Researcher: A tryptophan sits in a loop at one end of this mostly helical site, on a WXG100 family type VII secretion target from Micromonosporaceae.

Target: MSTTEVSPDGLRNSAGRLIGVVERTDALLGAFQGRLDSVGAPWGNDELGAAIADVYQGAHAMVMNCYSSNLDTIDDYAERLDAAAFLFEEADAESRAQASALLDSQGWTRP

Starting minibinder: SSDSDDEKKKALLEMIKAELEGLEEILKRLDEHQEEVVEELKKNGLEEDVEKINSSFNKQKREIRSFMSFLRGLRDYLSS

Predicted complex (target, then binder):
Amino acid sequence: MSTTEVSPDGLRNSAGRLIGVVERTDALLGAFQGRLDSVGAPWGNDELGAAIADVYQGAHAMVMNCYSSNLDTIDDYAERLDAAAFLFEEADAESRAQASALLDSQGWTRP
Amino acid sequence: SSDSDDEKKKALLEMIKAELEGLEEILKRLDEHQEEVVEELKKNGLEEDVEKINSSFNKQKREIRSFMSFLRGLRDYLSS
Repeated sequence: MSTTEVSPDGLRNSAGRLIGVVERTDALLGAFQGRLDSVGAPWGNDELGAAIADVYQGAHAMVMNCYSSNLDTIDDYAERLDAAAFLFEEADAESRAQASALLDSQGWTRP
Repeated sequence: SSDSDDEKKKALLEMIKAELEGLEEILKRLDEHQEEVVEELKKNGLEEDVEKINSSFNKQKREIRSFMSFLRGLRDYLSS
């Protein structure tokens, strides 16, 4: 259930969960790529093998680039949530400073 | 030559099988991660960005499925 009320700690926790998704996904892809590399390049050196290698490598690169772009998008949202947390803290501190200054000017906070 | 061609075909079929299995696991994990990201966006009042994140994940899954379709076609060709 979504809520309209947020806090700096809540925003940072969500940013951390997004970063966790990026890290787990990156590790999964790294492990998958490492397993695939251990199989080698079985296409051989003949004309058919070269044609297969060209298509495979191009499609594989396209998938990996699209995946990297997706992870960058998630990272961008994590950065936005952290920035929002900072802005909430800054605005809250400014409101407290303003209220304190107003009360000081009226002599009410100095007992 | 025939032994060499059979060895190459067998290695390629084994590579295709491993790739298809890994990509199926990646698709499953992407579904799980997509749900998690969407939930975090909604929790923080970013519901208007949910469609953008879904579009990004759906594009990635579409590219993976296209690559899997290529691999299945290659497998079928090599097995004929």

How do they meet?

Modeller: Two binder helices lie along the target, with Met15 against that tryptophan, Trp43. All structures and binding outcomes here are computed, not measured.

Researcher: What does Glu36Leu + Phe67Gly do to the binder?

Modeller: It makes a poorer predicted binder. In helix 1, Leu36 keeps the target's Val21 but loses the salt bridge to Arg24. In helix 2, glycine gives up the ring that covers the target's Tyr56, Ala59 and Val63. Either loss could be responsible.

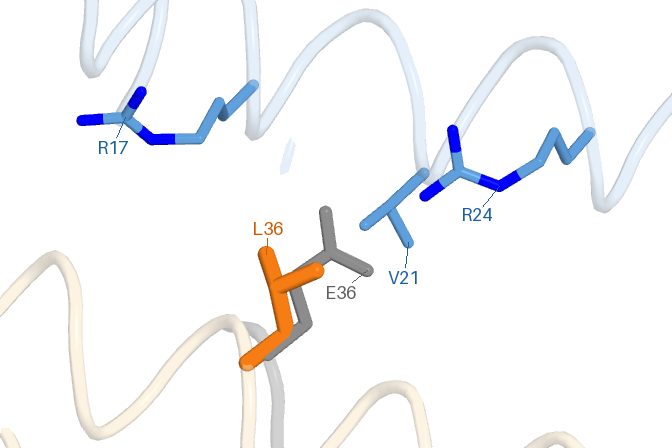
Glu36Leu near target Arg17, Val21 and Arg24, with the old side chain gray, the new one orange and target residues blue. Dashes in these pictures mark polar contacts in a single prediction; the text follows the consensus of the predictions, so the two can differ.

Researcher: And Glu40Arg + Lys42Ala?

Modeller: That design is predicted to bind more weakly. Glu40 hydrogen-bonds to the target's Ser14 and pairs with Arg17; arginine loses both and brings like charges together. Position 42 has no lasting contact, so the charge reversal is the likelier cause.

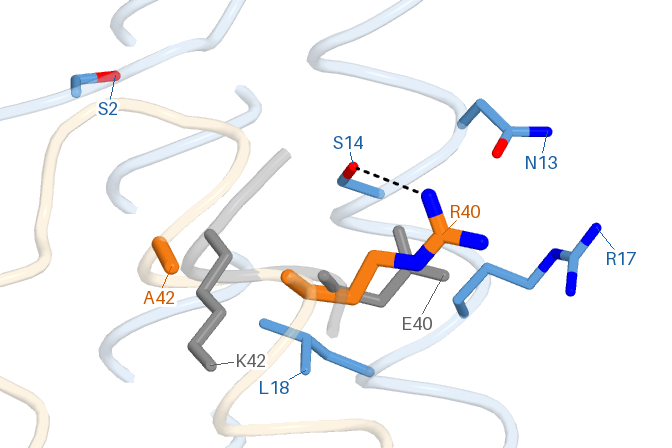
Glu40Arg + Lys42Ala, with target Ser14, Arg17 and Leu18.

Researcher: Asp49Ile, in helix 2?

Modeller: Predicted binding weakens. Isoleucine still touches the target's Tyr77, but cannot replace aspartate's hydrogen bond to it or the salt bridge with Arg80. Binder Leu41 and Asn44 also lose packing, so the cost may extend beyond position 49.

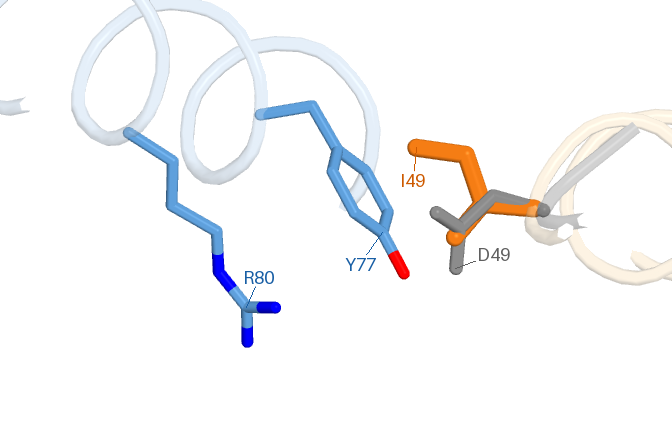
Asp49Ile beside target Tyr77 and Arg80.

Researcher: What about Lys8Val + Phe70Trp?

Modeller: This is a better predicted binder and becomes the baseline. Position 8 only grazes the target's Pro42 either way. Trp70 covers the target's Val55 and Tyr56 as phenylalanine does, perhaps more fully, and binder Glu19 gains a hydrogen bond to His60. The edits' shares cannot be separated.

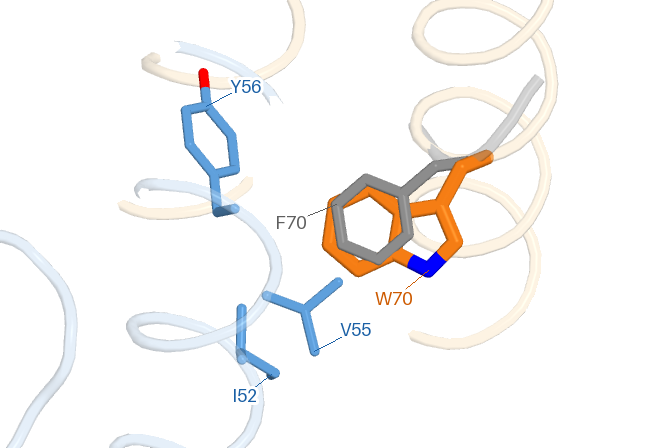
Phe70Trp with target Ile52, Val55 and Tyr56.

Researcher: Leu23Ile + Ile64Met?

Modeller: Predicted binding is about the same, so the baseline stays. Both side chains remain nonpolar, though their contacts thin out, at 23 with the target's Phe32 and at 64 with Val63.

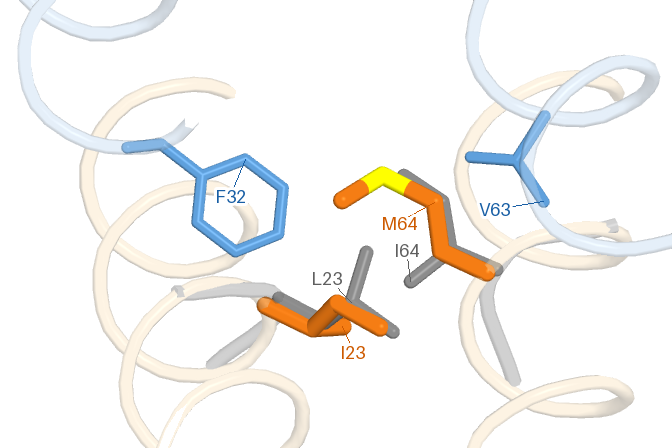
Leu23Ile + Ile64Met near target Phe32 and Val63.

Researcher: And Ile64Thr?

Modeller: It is predicted to bind more tightly, and it carries forward. Packing on the target's Val63 gives way to a hydrogen bond with Tyr67. Threonine is branched like isoleucine but has a hydroxyl, which plausibly suits the neighbouring tyrosine.

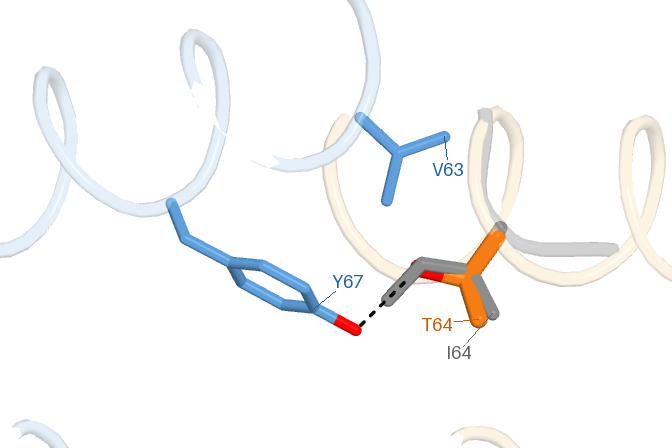
Ile64Thr with target Val63 and Tyr67.

Researcher: Leu23Asp + Glu36Ala?

Modeller: The result is a poorer predicted binder. Asp23 puts a charge against the target's nonpolar Phe32, while Ala36 loses the Arg24 salt bridge and most contact with Val21. Both designs lacking Glu36 fall back, but each has another plausible cause.

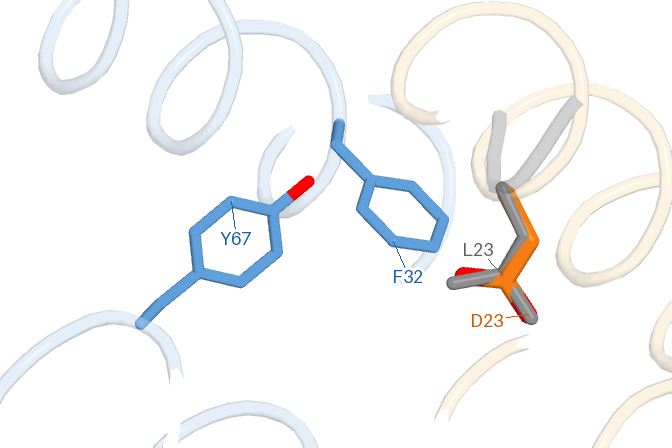
Leu23Asp near target Phe32 and Tyr67.

Researcher: Met15Leu + Asn44His?

Modeller: There is little predicted change. Leucine meets the same target residues as methionine: Val39, Pro42, Trp43 and Tyr56. At the far end of helix 1, histidine preserves asparagine's packing on the target's Leu11 and Leu81 and its hydrogen bond to Ser14. Neither edit is kept.

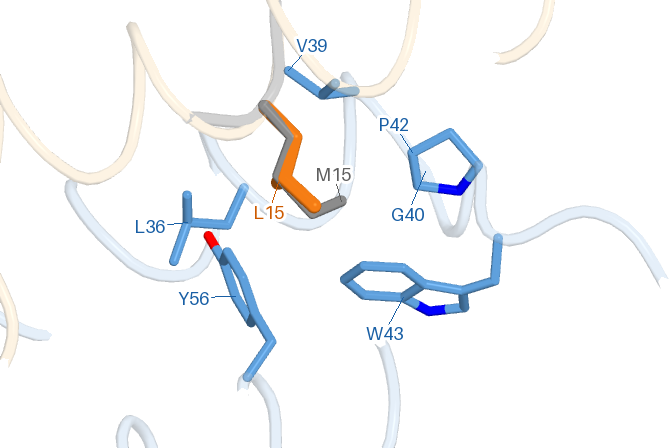
Met15Leu among target Val39, Pro42, Trp43 and Tyr56.

Researcher: How does Lys52Tyr + Gln60Asn fare?

Modeller: Level with the baseline in predicted binding, so it is set aside. Tyrosine lies against the target's Thr73 and Tyr77, where lysine only brushes Tyr77. The shorter Asn60 loses the target's Asn70 but hydrogen-bonds to the Tyr67 backbone. Added contact need not bring a gain.

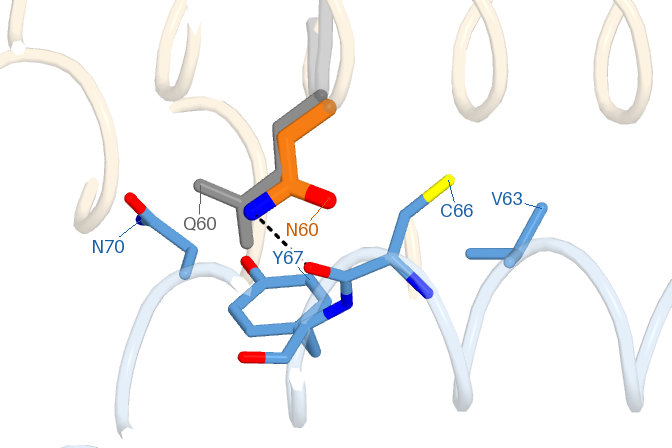
Gln60Asn with target Cys66, Tyr67 and Asn70.

Researcher: Asn44His alone?

Modeller: Predicted binding holds steady, and the baseline stands. Either side chain can apparently hydrogen-bond to the target's Ser14 while resting on Leu11 and Leu81.

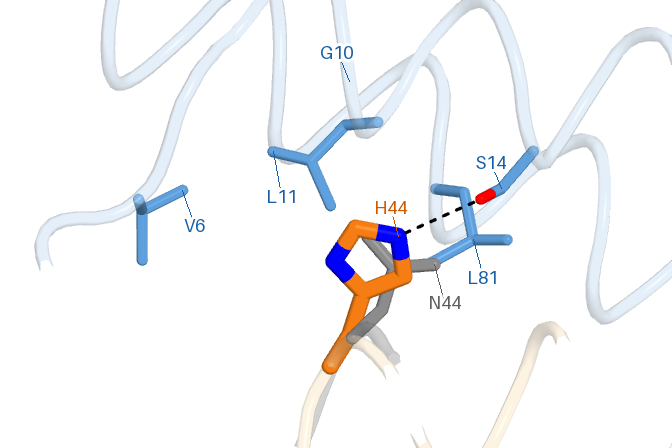
Asn44His near target Leu11, Ser14 and Leu81.

Researcher: Ile26Ala, midway along helix 1?

Modeller: It is neither a better nor a poorer predicted binder, and is not kept. Alanine loses the target's Phe32 but stays against Tyr67, now with a backbone hydrogen bond. Elsewhere, backbone bonds appear while binder Asp49 loses its salt bridge. Bulk at 26 seems dispensable.

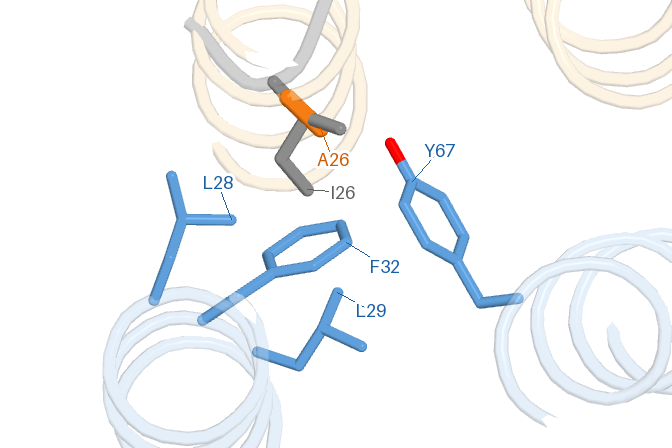
Ile26Ala with target Leu28, Leu29, Phe32 and Tyr67.

Researcher: Lys59Gln?

Modeller: The prediction hardly moves, nor does the baseline. Lysine lies against the target's Cys66, which glutamine only skims. With no salt bridge to lose, the charge probably matters little.

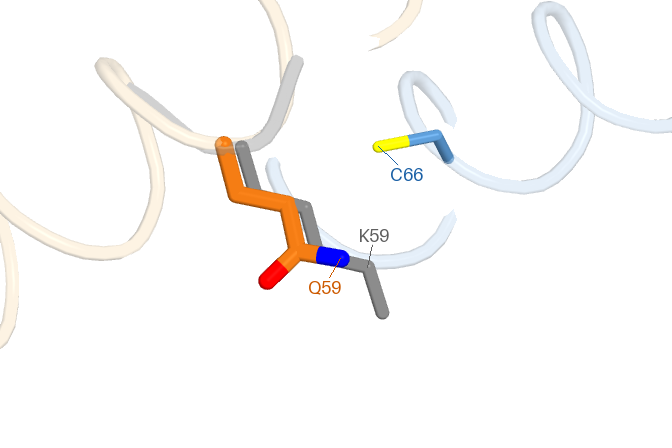
Lys59Gln beside target Cys66.

Researcher: Leu23Met?

Modeller: Predicted binding is comparable, so leucine stays. Methionine keeps the target's Phe32 and also reaches Val63. This spot appears to accept several nonpolar shapes.

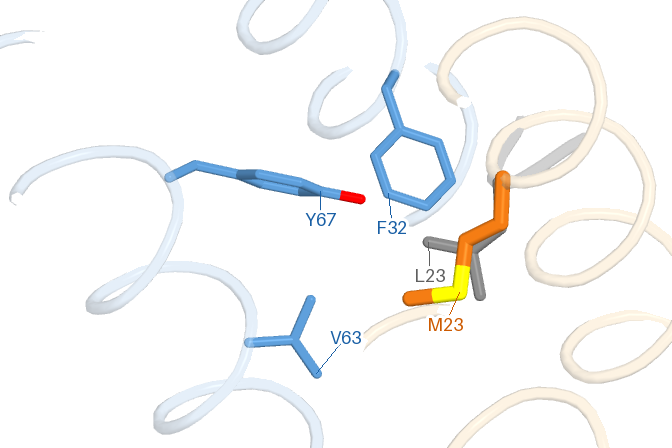
Leu23Met with target Phe32, Val63 and Tyr67.

Researcher: What happens with Lys43Leu + Asp49Leu?

Modeller: They leave predicted binding essentially unchanged and are not adopted. Leu43 removes a positive charge near the target's Arg17. Leu49 touches the target's Tyr77 but loses aspartate's hydrogen bond and Arg80 salt bridge. Relieved repulsion may offset that loss, or leucine may fit better than isoleucine does.

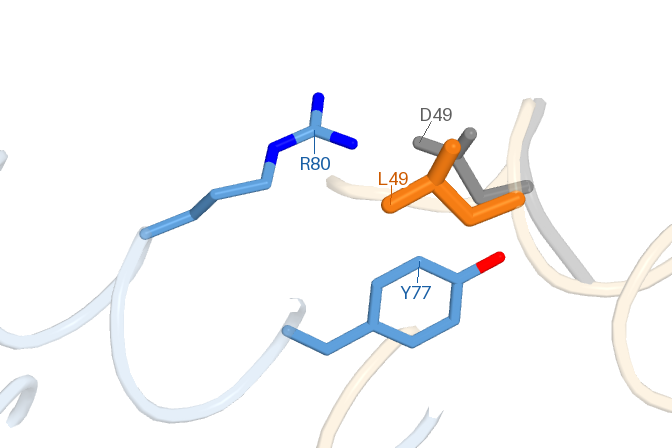
Asp49Leu beside target Tyr77 and Arg80.

Researcher: Met15Leu + Arg29Asn?

Modeller: This design is predicted to bind about as tightly as the baseline, which remains. Leu15 again preserves the contacts around the target's Trp43. Asn29 rests on the target's Leu28 as arginine does, suggesting that contact needs no charge.

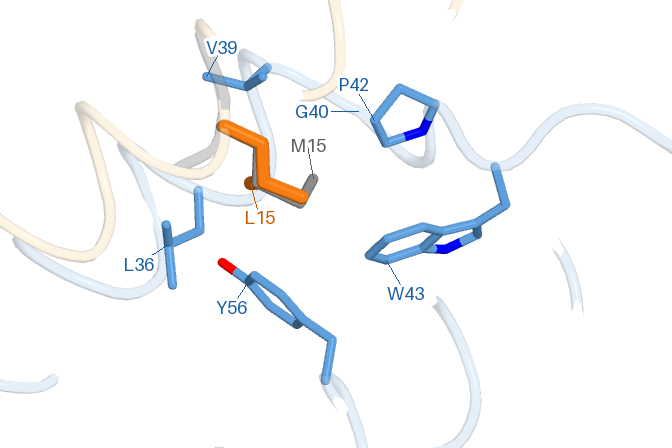
Met15Leu with target Val39, Pro42, Trp43 and Tyr56.

Researcher: And Ile26Gly + Gln60Thr?

Modeller: It is a better predicted binder and replaces the baseline. Gly26 gives up the target's Phe32 and scarcely meets Tyr67. Thr60 loses Asn70 but keeps the target's Cys66 and Tyr67, adding a hydrogen bond to the Cys66 backbone. Binder Met15 gains a backbone bond to Tyr56, and Ile53 and Glu63 gain packing, though Thr64 loses its hydrogen bond.

Smaller side chains may let the helices settle differently. Yet the designs with Ala26 or Asn60 show no gain, and neither new edit is tested alone.

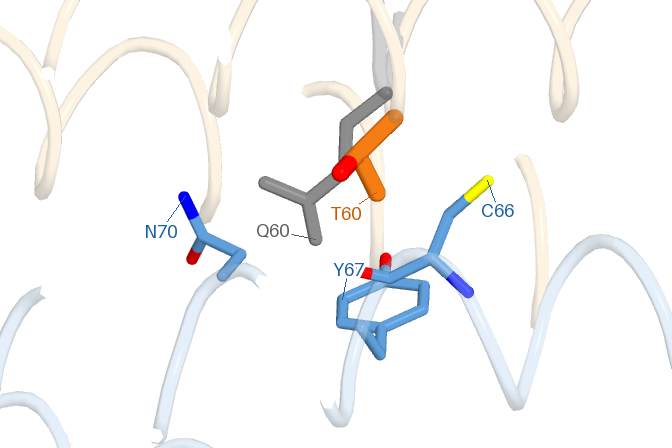
Gln60Thr with target Cys66, Tyr67 and Asn70.

Researcher: Which design is best overall?

Modeller: That one, carrying Lys8Val + Ile26Gly + Gln60Thr + Ile64Thr + Phe70Trp. It is a far better predicted binder than the start, with a confidently modelled interface.

Final design: SSDSDDEVKKALLEMIKAELEGLEEGLKRLDEHQEEVVEELKKNGLEEDVEKINSSFNKTKRETRSFMSWLRGLRDYLSS

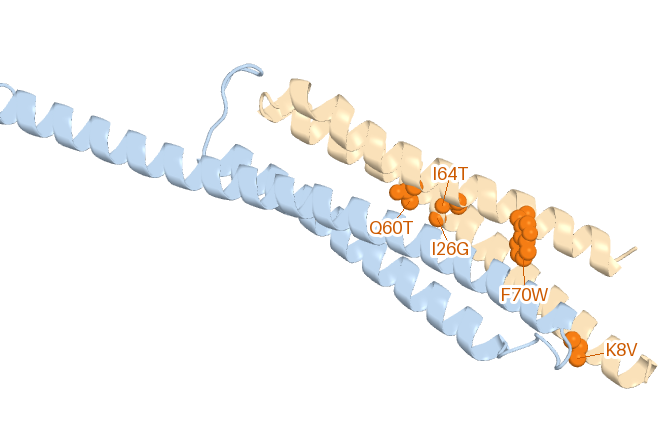
The final complex, target pale blue and binder pale orange, with side chains that differ from the start as orange spheres.

Researcher: So what does this target want from a binder?

Modeller: The predictions favor nonpolar cover at the tryptophan end: methionine or leucine at binder position 15, and aromatics at 67 and 70 around the target's Tyr56, with Glu19 hydrogen-bonding to Tyr56 and His60. In the middle, they favor a nonpolar residue at 23 against the target's Phe32, and Gly26, Thr60 and Thr64 in combination near Tyr67.

At the other end, they favor acids at binder positions 36, 40 and, less clearly, 49, facing the target's Arg24, Arg17 and Arg80, plus asparagine or histidine at 44 for Ser14. They argue against isoleucine at 49 and, from paired edits only, against a positive charge at 40, aspartate at 23, or stripping away Glu36 or Phe67.